The target was a putative toxin-antitoxin system toxin component of the PIN family.

Target sequence: MPVVVIDTNLIIAGRWKRDSSSNRIIDRVIEGKLKAVYTTETKNENLYILEKVKAPKDYIDKILRFYRVSKKVYSKRKITACPDKADNRFLEVAVAGKADYIITSDRDLLDMREFEGVKILKPGAFERLYNIHFGR

Starting minibinder: GDERRRIFEDFQFHMAEFALGNPKRRKLFRKVAGFVFPDLTWEEFEKLLKKFIRENGLEKYLKYL

Backbone model:
């Protein structure tokens, strides 16, 4: 079972893109068919933003279920590989959680292709990989 | 289509209000906009956003663009 970090900005975007690869990946985590890792900081920021952008209650409840089944990790390492501090935060989560993938549409992260064995993929690319190698 | 226009208008109403009123949130706004509308360049998106701002009396946000 692969371990993933989901770019929290994709979770925010999912408020408007309910029929998307990102939302289907979140569904797989809720179903226990995929494992995700997060930190308290990224979770709290994500939920705060969703509240401020008036996300529908059903979407908030979905994201709460996502975090409830996901694994909380604690980063002790400062990573400065990206100029954007927010992007380094996802690298830190991935290393702390021993993730196999970072799932993002952020070009700066995608241009890295990988970081210390952690592969960086778009949601659609990961969904295609998941369907071929890990099941339906 | 009408659904895409509704999504754009709802996004602008809630996300722009949250982000444009705080200059420190500009990177967040650009990233999320790019994820919701991956087929638009930032320049194309910004043009549509400025039109939305003018049509809805939100001109105070133009200074952040």
């Amino acid at each position: 079972m692969p371990v993933v970090v989901i770019d929290t900005n994709l979770i925010i975007a999912g408020r408007w893109k309910r029929d998307s690869s990102s939302n289907r990946i979140i569904d797989r985590v809720i179903e226990g068919k995929l494992k995700a890792v997060y930190t308290t900081e990224t979770k709290n920021e994500n939920l705060y933003i969703l509240e401020k952008v008036k996300a529908p209650k059903d979407y908030i409840d979905k994201i709460l279920r996502f975090y409830r089944v996901s694994k909380k990790v604690y980063s002790k390492r400062k990573i400065t590989a990206c100029p954007d501090k927010a992007d380094n935060r996802f690298l830190e989560v991935a290393v702390a959680g021993k993730a196999d993938y970072i799932i993002t549409s952020d070009r700066d992260l995608l241009d890295m292709r990988e970081f210390e064995g952690v592969k960086i993929l778009k949601p659609g690319a990961f969904e295609r990989l998941y369907n071929i190698h890990f099941g339906r | 289509g009408d659904e895409r226009r509704r999504i754009f208008e709802d996004f602008q109403f809630h996300m722009a209000e949250f982000a444009l009123g705080n200059p420190k949130r500009r990177k967040l706004f650009r990233k999320v906009a790019g994820f919701v509308f991956p087929d638009l360049t930032w320049e194309e998106f910004e043009k549509l956003l400025k039109k939305f701002i003018r049509e809805n009396g939100l001109e105070k946000y133009l200074k952040y663009l």

Every structure and binding outcome described here was computed rather than measured.

## Design 1

F18->S + F35->H was predicted to diminish binding, so the starting binder remained the current lead. In binder helix 1, F18 had rested against target Y48, I49, K52 and V53, whereas serine offered only a hydrogen bond to the target K52 backbone. In helix 2, H35 kept most of the phenylalanine's contacts and hydrogen-bonded to target S105. Lost nonpolar contact at position 18 seemed the likelier cause.

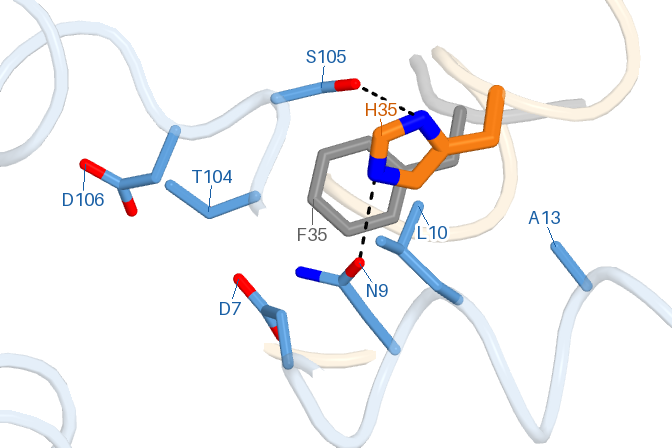
F35->H, with the old side chain in gray, the new one in orange and target residues, including N9, L10, A13 and S105, in blue. Here and below, any dashes link polar atoms that lie close in one sampled model; the description keeps to bonds found in a majority of the models.

## Design 2

With D10->V + F11->L + H14->Y, the modelled interaction became much weaker. Binder D10 had formed a salt bridge with target R15 and a hydrogen bond to target W16, neither of which a valine side chain can make. Binder F11 had touched target W16, and binder H14 target V53 and K54. The variant could not be placed reliably, leaving its contacts unknown.

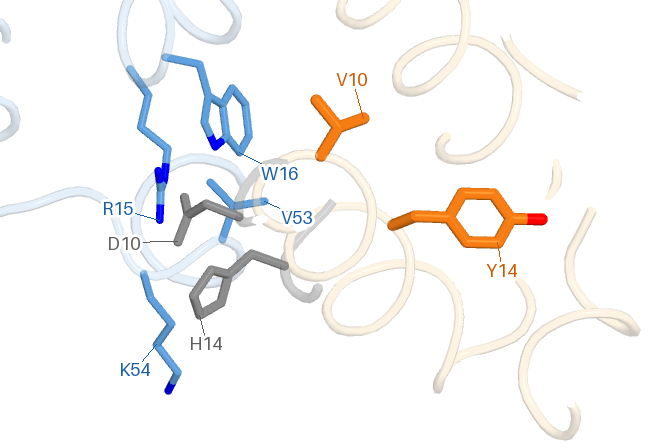
D10->V + H14->Y overlaid on the lead's pose, near target R15, W16, V53 and K54.

## Design 3

E9->D + Q12->A was predicted to boost binding, and this design became the current lead. Neither helix 1 position made lasting contact with the target before or after mutation, so the contacts did not explain the gain. Both mutations were carried forward.

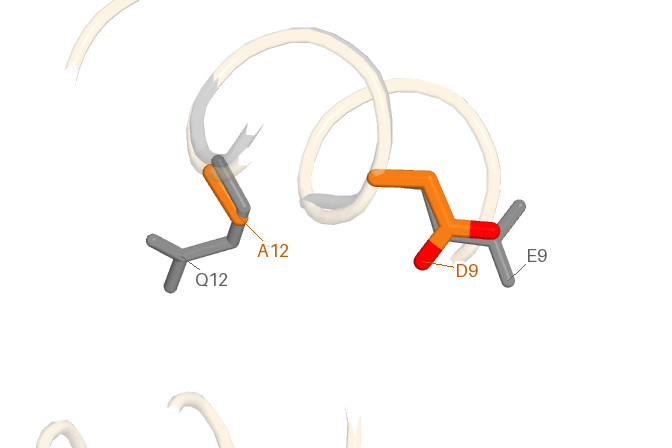
E9->D + Q12->A, with no target residue near enough to show.

## Design 4

D10->E + F11->A greatly weakened the modelled interaction. Binder E10 preserved the salt bridge to target R15 but lost the hydrogen bond and packing with target W16. Binder A11 still touched that tryptophan, though with a methyl group in place of a ring. Poorer coverage of the indole plausibly contributed.

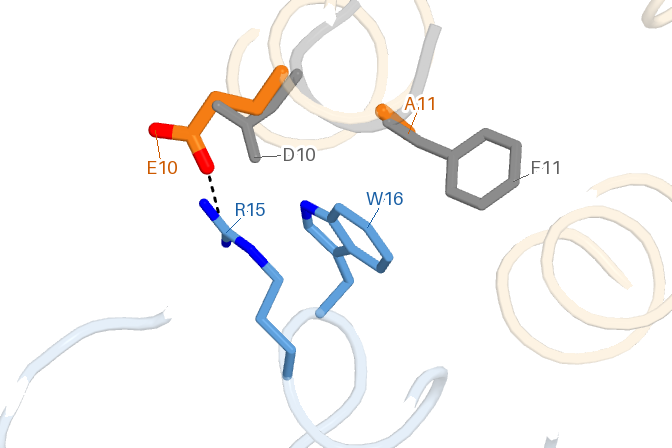
D10->E + F11->A beside target R15 and W16.

## Design 5

Predicted binding diminished with F11->Y + K27->A + F35->W. Binder Y11 stayed against target W16, and A27 gave up only a glancing contact with target D84. The bulkier binder W35 retained target L10, A13 and S105 but lost N9 and D106, perhaps a sign of poorer fit, although its effect was not isolated.

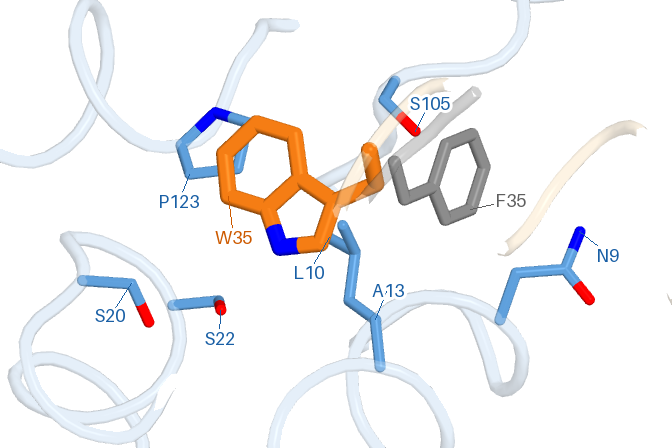
F35->W among target N9, L10, A13 and S105.

## Design 6

D10->R + F11->H + F18->L was predicted to diminish binding sharply. No dependable bound arrangement emerged. Judging from the lead, arginine would have brought a positive charge next to target R15, while the other mutations reduced the nonpolar surface facing target W16, I49 and V53.

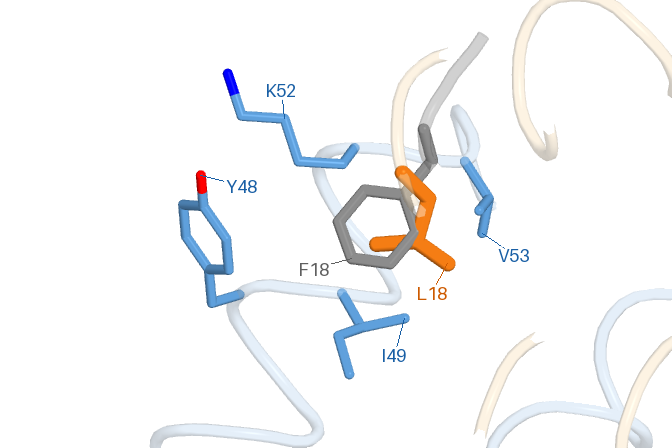
F18->L with target Y48, I49, K52 and V53.

## Design 7

The modelled interaction was far weaker after I7->F + R25->N. Binder F7 contacted target W16 as isoleucine had, and N25 lost only a marginal contact with target Y48. Elsewhere, binder L28 settled against target N9 and I49, and binder F35 left target S105. These modest shifts did not account for so large a loss.

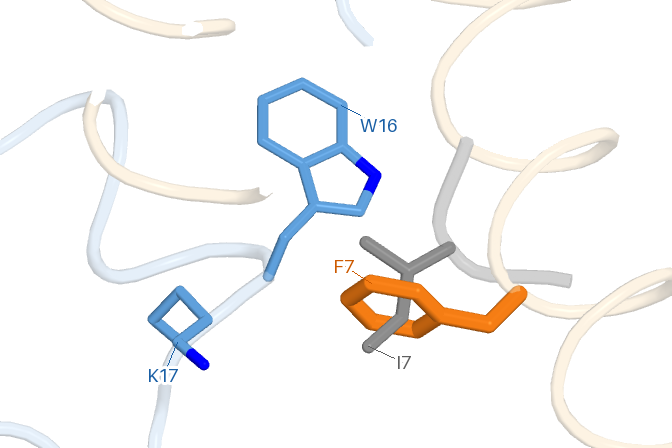
I7->F next to target W16 and K17.

## Design 8

F11->V + F35->W strongly diminished predicted binding. Binder V11 presented a smaller surface to target W16, while binder W35 reached target P123 but left N9, S105 and D106. The salt bridge from binder K31 to target D84 also disappeared. Either mutation could have been responsible.

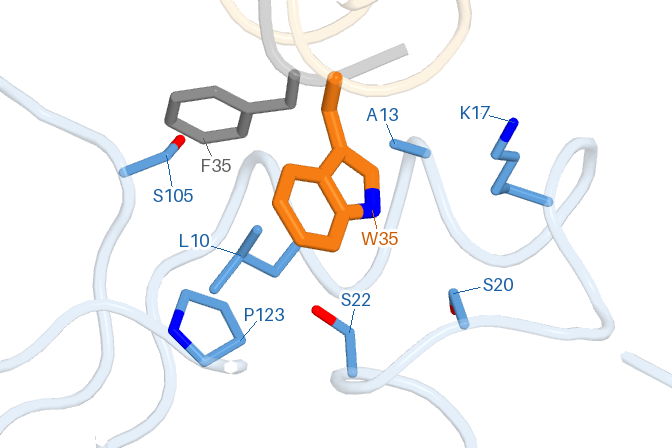
F35->W near target L10, A13, S105 and P123.

## Design 9

F13->K + F35->D + F52->Y left predicted binding about the same, and the lead was retained. Binder positions 13 and 52 made no sustained target contact. Binder D35 hydrogen-bonded to target N9 and S105 and still touched A13, suggesting that polar bonds could compensate for the missing ring at this partly polar site.

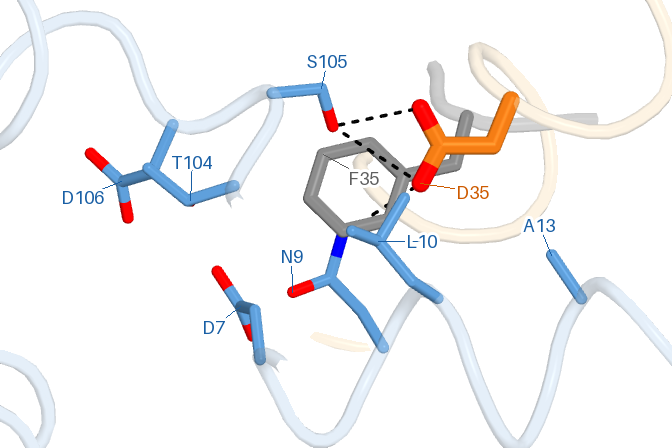
F35->D with target N9, A13, S105 and D106.

## Design 10

V32->I + E46->K made no appreciable difference to the modelled interaction and was not adopted. Binder I32, one carbon larger than valine, met the same target residues, N9, I12 and A13. Position 46, in binder helix 3, did not engage the target with either charge.

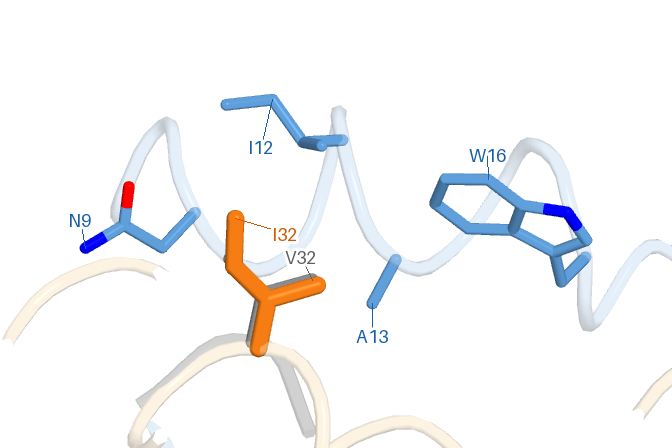
V32->I beside target N9, I12, A13 and W16.

## Design 11

I7->E + D10->Y + F18->V was predicted to diminish binding greatly. Binder E7 no longer contacted target W16. Binder Y10 also left that tryptophan and replaced the salt bridge to target R15 with a hydrogen bond and packing, while binder V18 lost target V53. A new salt bridge from binder R25 to target E45 apparently could not offset these losses along helix 1.

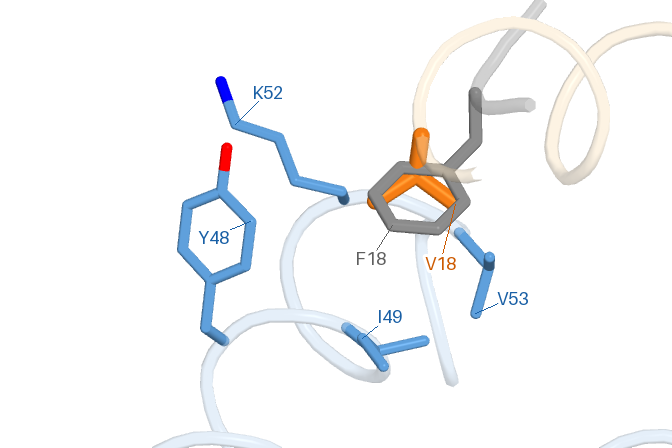
F18->V facing target Y48, I49, K52 and V53.

## Design 12

With L28->R + K31->M, the modelled interaction got weaker. Binder K31 had formed salt bridges with target D84, D87 and D106, whereas neutral methionine merely touched D106. Binder R28 gained bonds to target N9 and E45, and binder K27 paired with target D87, D106 and D108. With charge pairs both lost and gained, the contacts did not settle the cause.

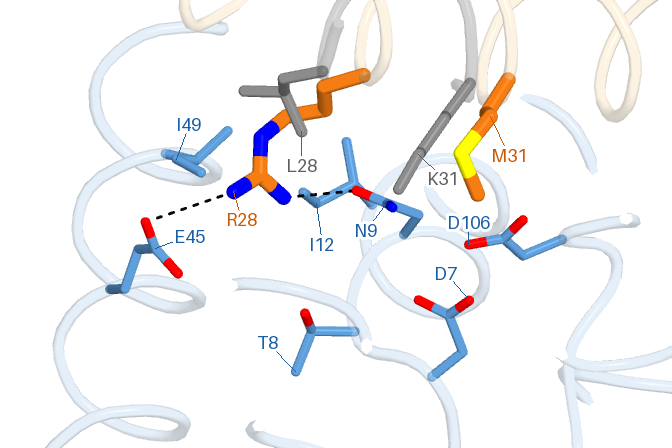
L28->R + K31->M among target N9, E45, I49 and D106.

## Design 13

Predicted binding fell steeply with D10->V + F35->Q + V36->N. The variant's placement was too uncertain to assign contacts. It lacked the acid that had paired with target R15, and polar amides replaced two nonpolar side chains around target A13. Either change might have disrupted the interface.

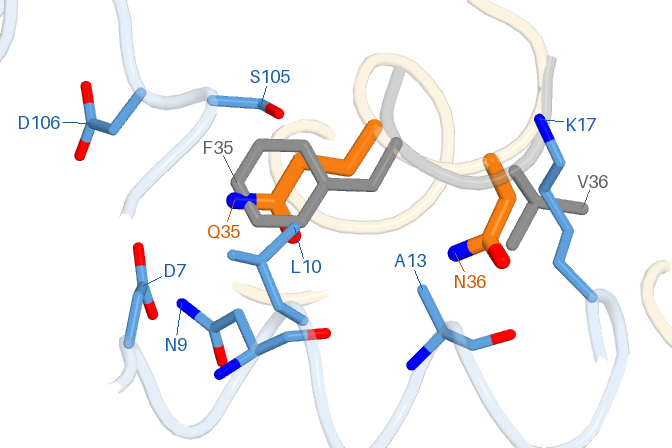
F35->Q + V36->N superimposed on the lead's pose, near target N9, L10, A13 and K17.

## Design 14

D10->E + F11->I + F35->I left the modelled interaction essentially unchanged, and the lead stood. Binder E10 bonded to both target R15 and W16, binder I11 lay against target W16, and binder I35 retained target N9, A13 and S105. Glutamate was thus tolerated here, hinting that the small alanine had contributed to the loss in design 4.

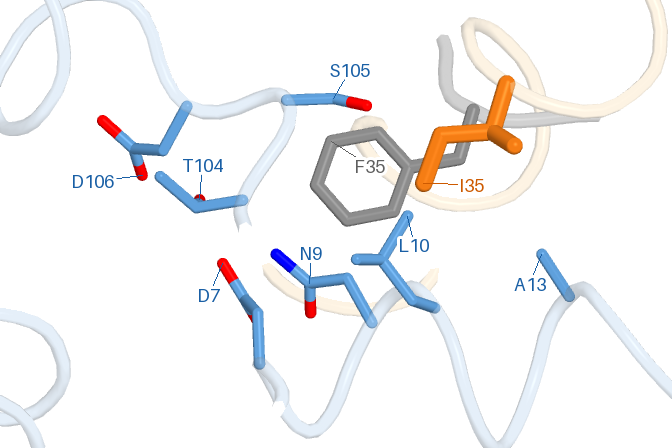
F35->I with target N9, L10, A13 and S105.

## Design 15

D10->Y + V32->F + V36->I made the modelled interaction much weaker. No trustworthy pose was obtained. The charge pair with target R15 was again removed, and phenylalanine may have been too large for the space binder V32 had filled against target N9, I12 and A13.

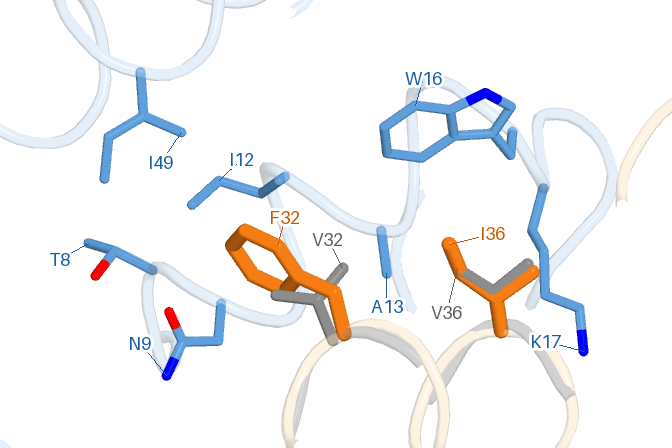
V32->F + V36->I placed on the lead's pose, near target N9, I12, A13, W16 and K17.

## Design 16

G21->P + V32->I + F35->Y was predicted to boost binding, and all three mutations passed into the new lead. Binder Y35 left target N9, S105 and D106 for K17, S22 and P123. It hydrogen-bonded to the side chain and backbone of target S22 and, through its own backbone, to target K17. Binder I32 added contact with target W16, while binder P21, which did not engage the target, may have stiffened its loop. The tyrosine's new bonds offered a plausible explanation, but no mutation was tested alone.

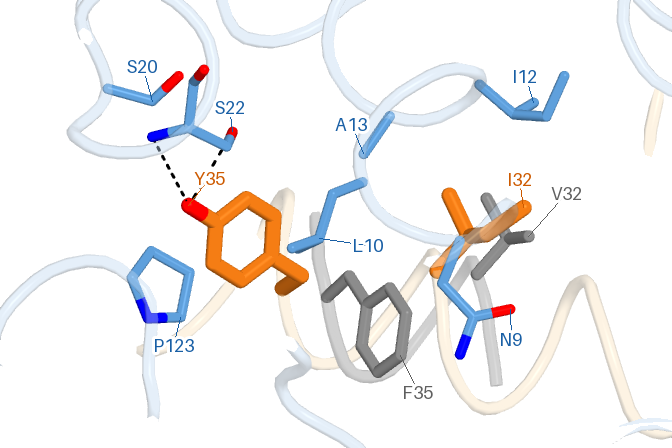
F35->Y + V32->I among target N9, I12, A13, S22 and P123.

## Design 17

Against the new lead, R25->L + L28->N + I32->H greatly diminished predicted binding. Binder H32 kept target N9 and I12 but lost A13 and W16, and binder N28 lost target N9. Position 25 had no stable contact either way. A polar imidazole probably suited this largely nonpolar patch poorly, though the other mutations may have contributed.

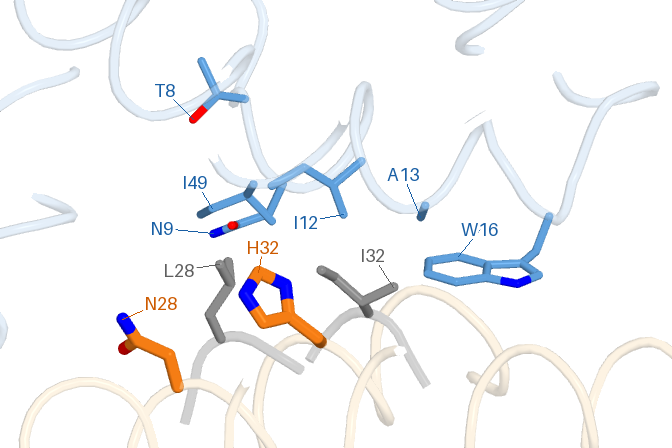
I32->H + L28->N near target N9, I12, A13 and W16.

## Design 18

H14->Y + K31->G had little effect on predicted binding and was not kept. Binder Y14 preserved contact with target W16, V53 and K54 but lost histidine's hydrogen bond to the target V53 backbone. Glycine removed the salt bridges to target D84, D87 and D106, suggesting that they mattered less in this lead than their prominence implied.

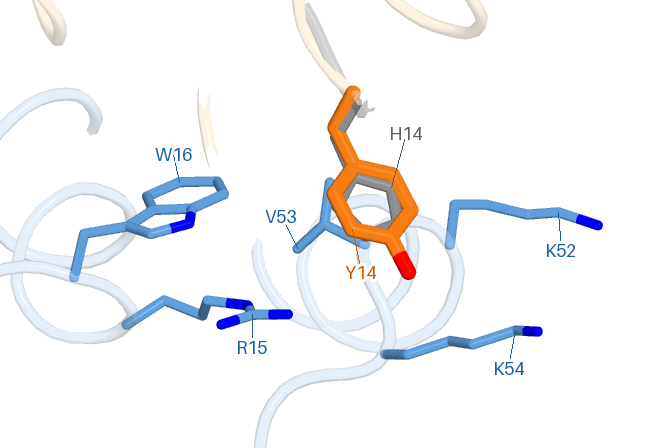
H14->Y beside target W16, V53 and K54.

## Design 19

After H14->Y + V36->I, the modelled interaction was about as strong as before, and the lead was unchanged. Binder Y14 again kept histidine's packing partners without its hydrogen bond. Binder I36 touched target W16 but no longer A13. Both positions appeared to accept these similar side chains.

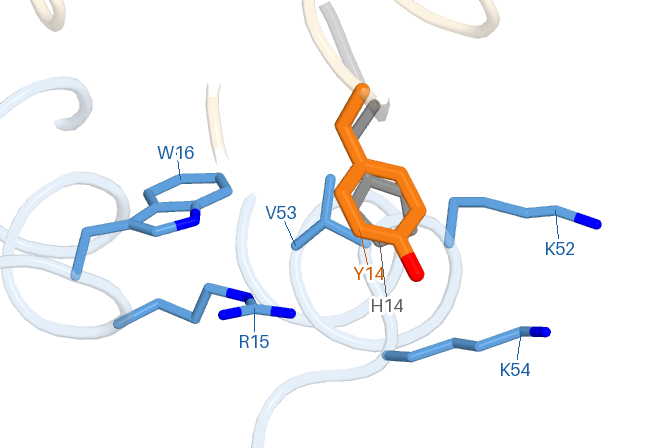
H14->Y with target R15, W16, K52, V53 and K54.

## What the predictions favored

Design 16 was the best overall, with predicted binding far stronger than that of the starting binder and a confidently modelled interface. It carried E9->D + Q12->A + G21->P + V32->I + F35->Y.

Final sequence: GDERRRIFDDFAFHMAEFALPNPKRRKLFRKIAGYVFPDLTWEEFEKLLKKFIRENGLEKYLKYL

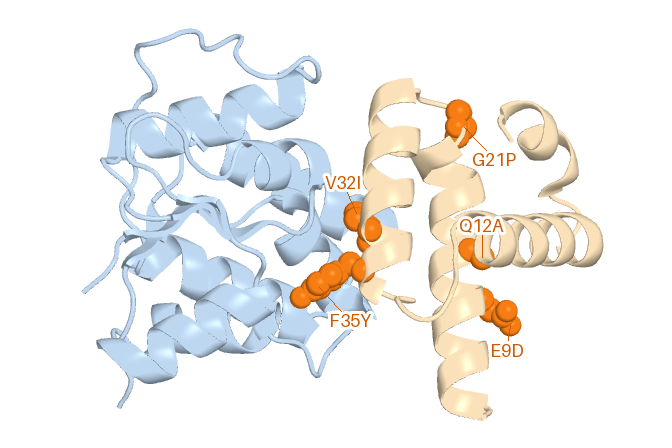
The final complex, with the target in pale blue, the binder in pale orange and side chains that differ from the start as orange spheres.

The predictions favored a binder that surrounded target W16 with nonpolar side chains, here I7, F11, F29, I32 and V36, and covered target Y48, I49 and K52 with F18. They also favored an acid at binder position 10, opposite target R15: every design without one fared much worse. Position 11 accepted phenylalanine or isoleucine, position 14 histidine or tyrosine, and positions 32 and 36 valine or isoleucine. Binder position 35 tolerated aspartate and isoleucine as well as phenylalanine, but the best design had tyrosine, combining ring packing with hydrogen bonds to target S22. Binder K31 complemented the target's acidic cluster yet appeared dispensable in the final lead.

Because mutations were always combined, the choices to avoid were inferences. In the binder, the predictions argued against losing the acid at position 10, small side chains at 11, shrinking F18, phenylalanine or histidine at 32, and tryptophan at 35.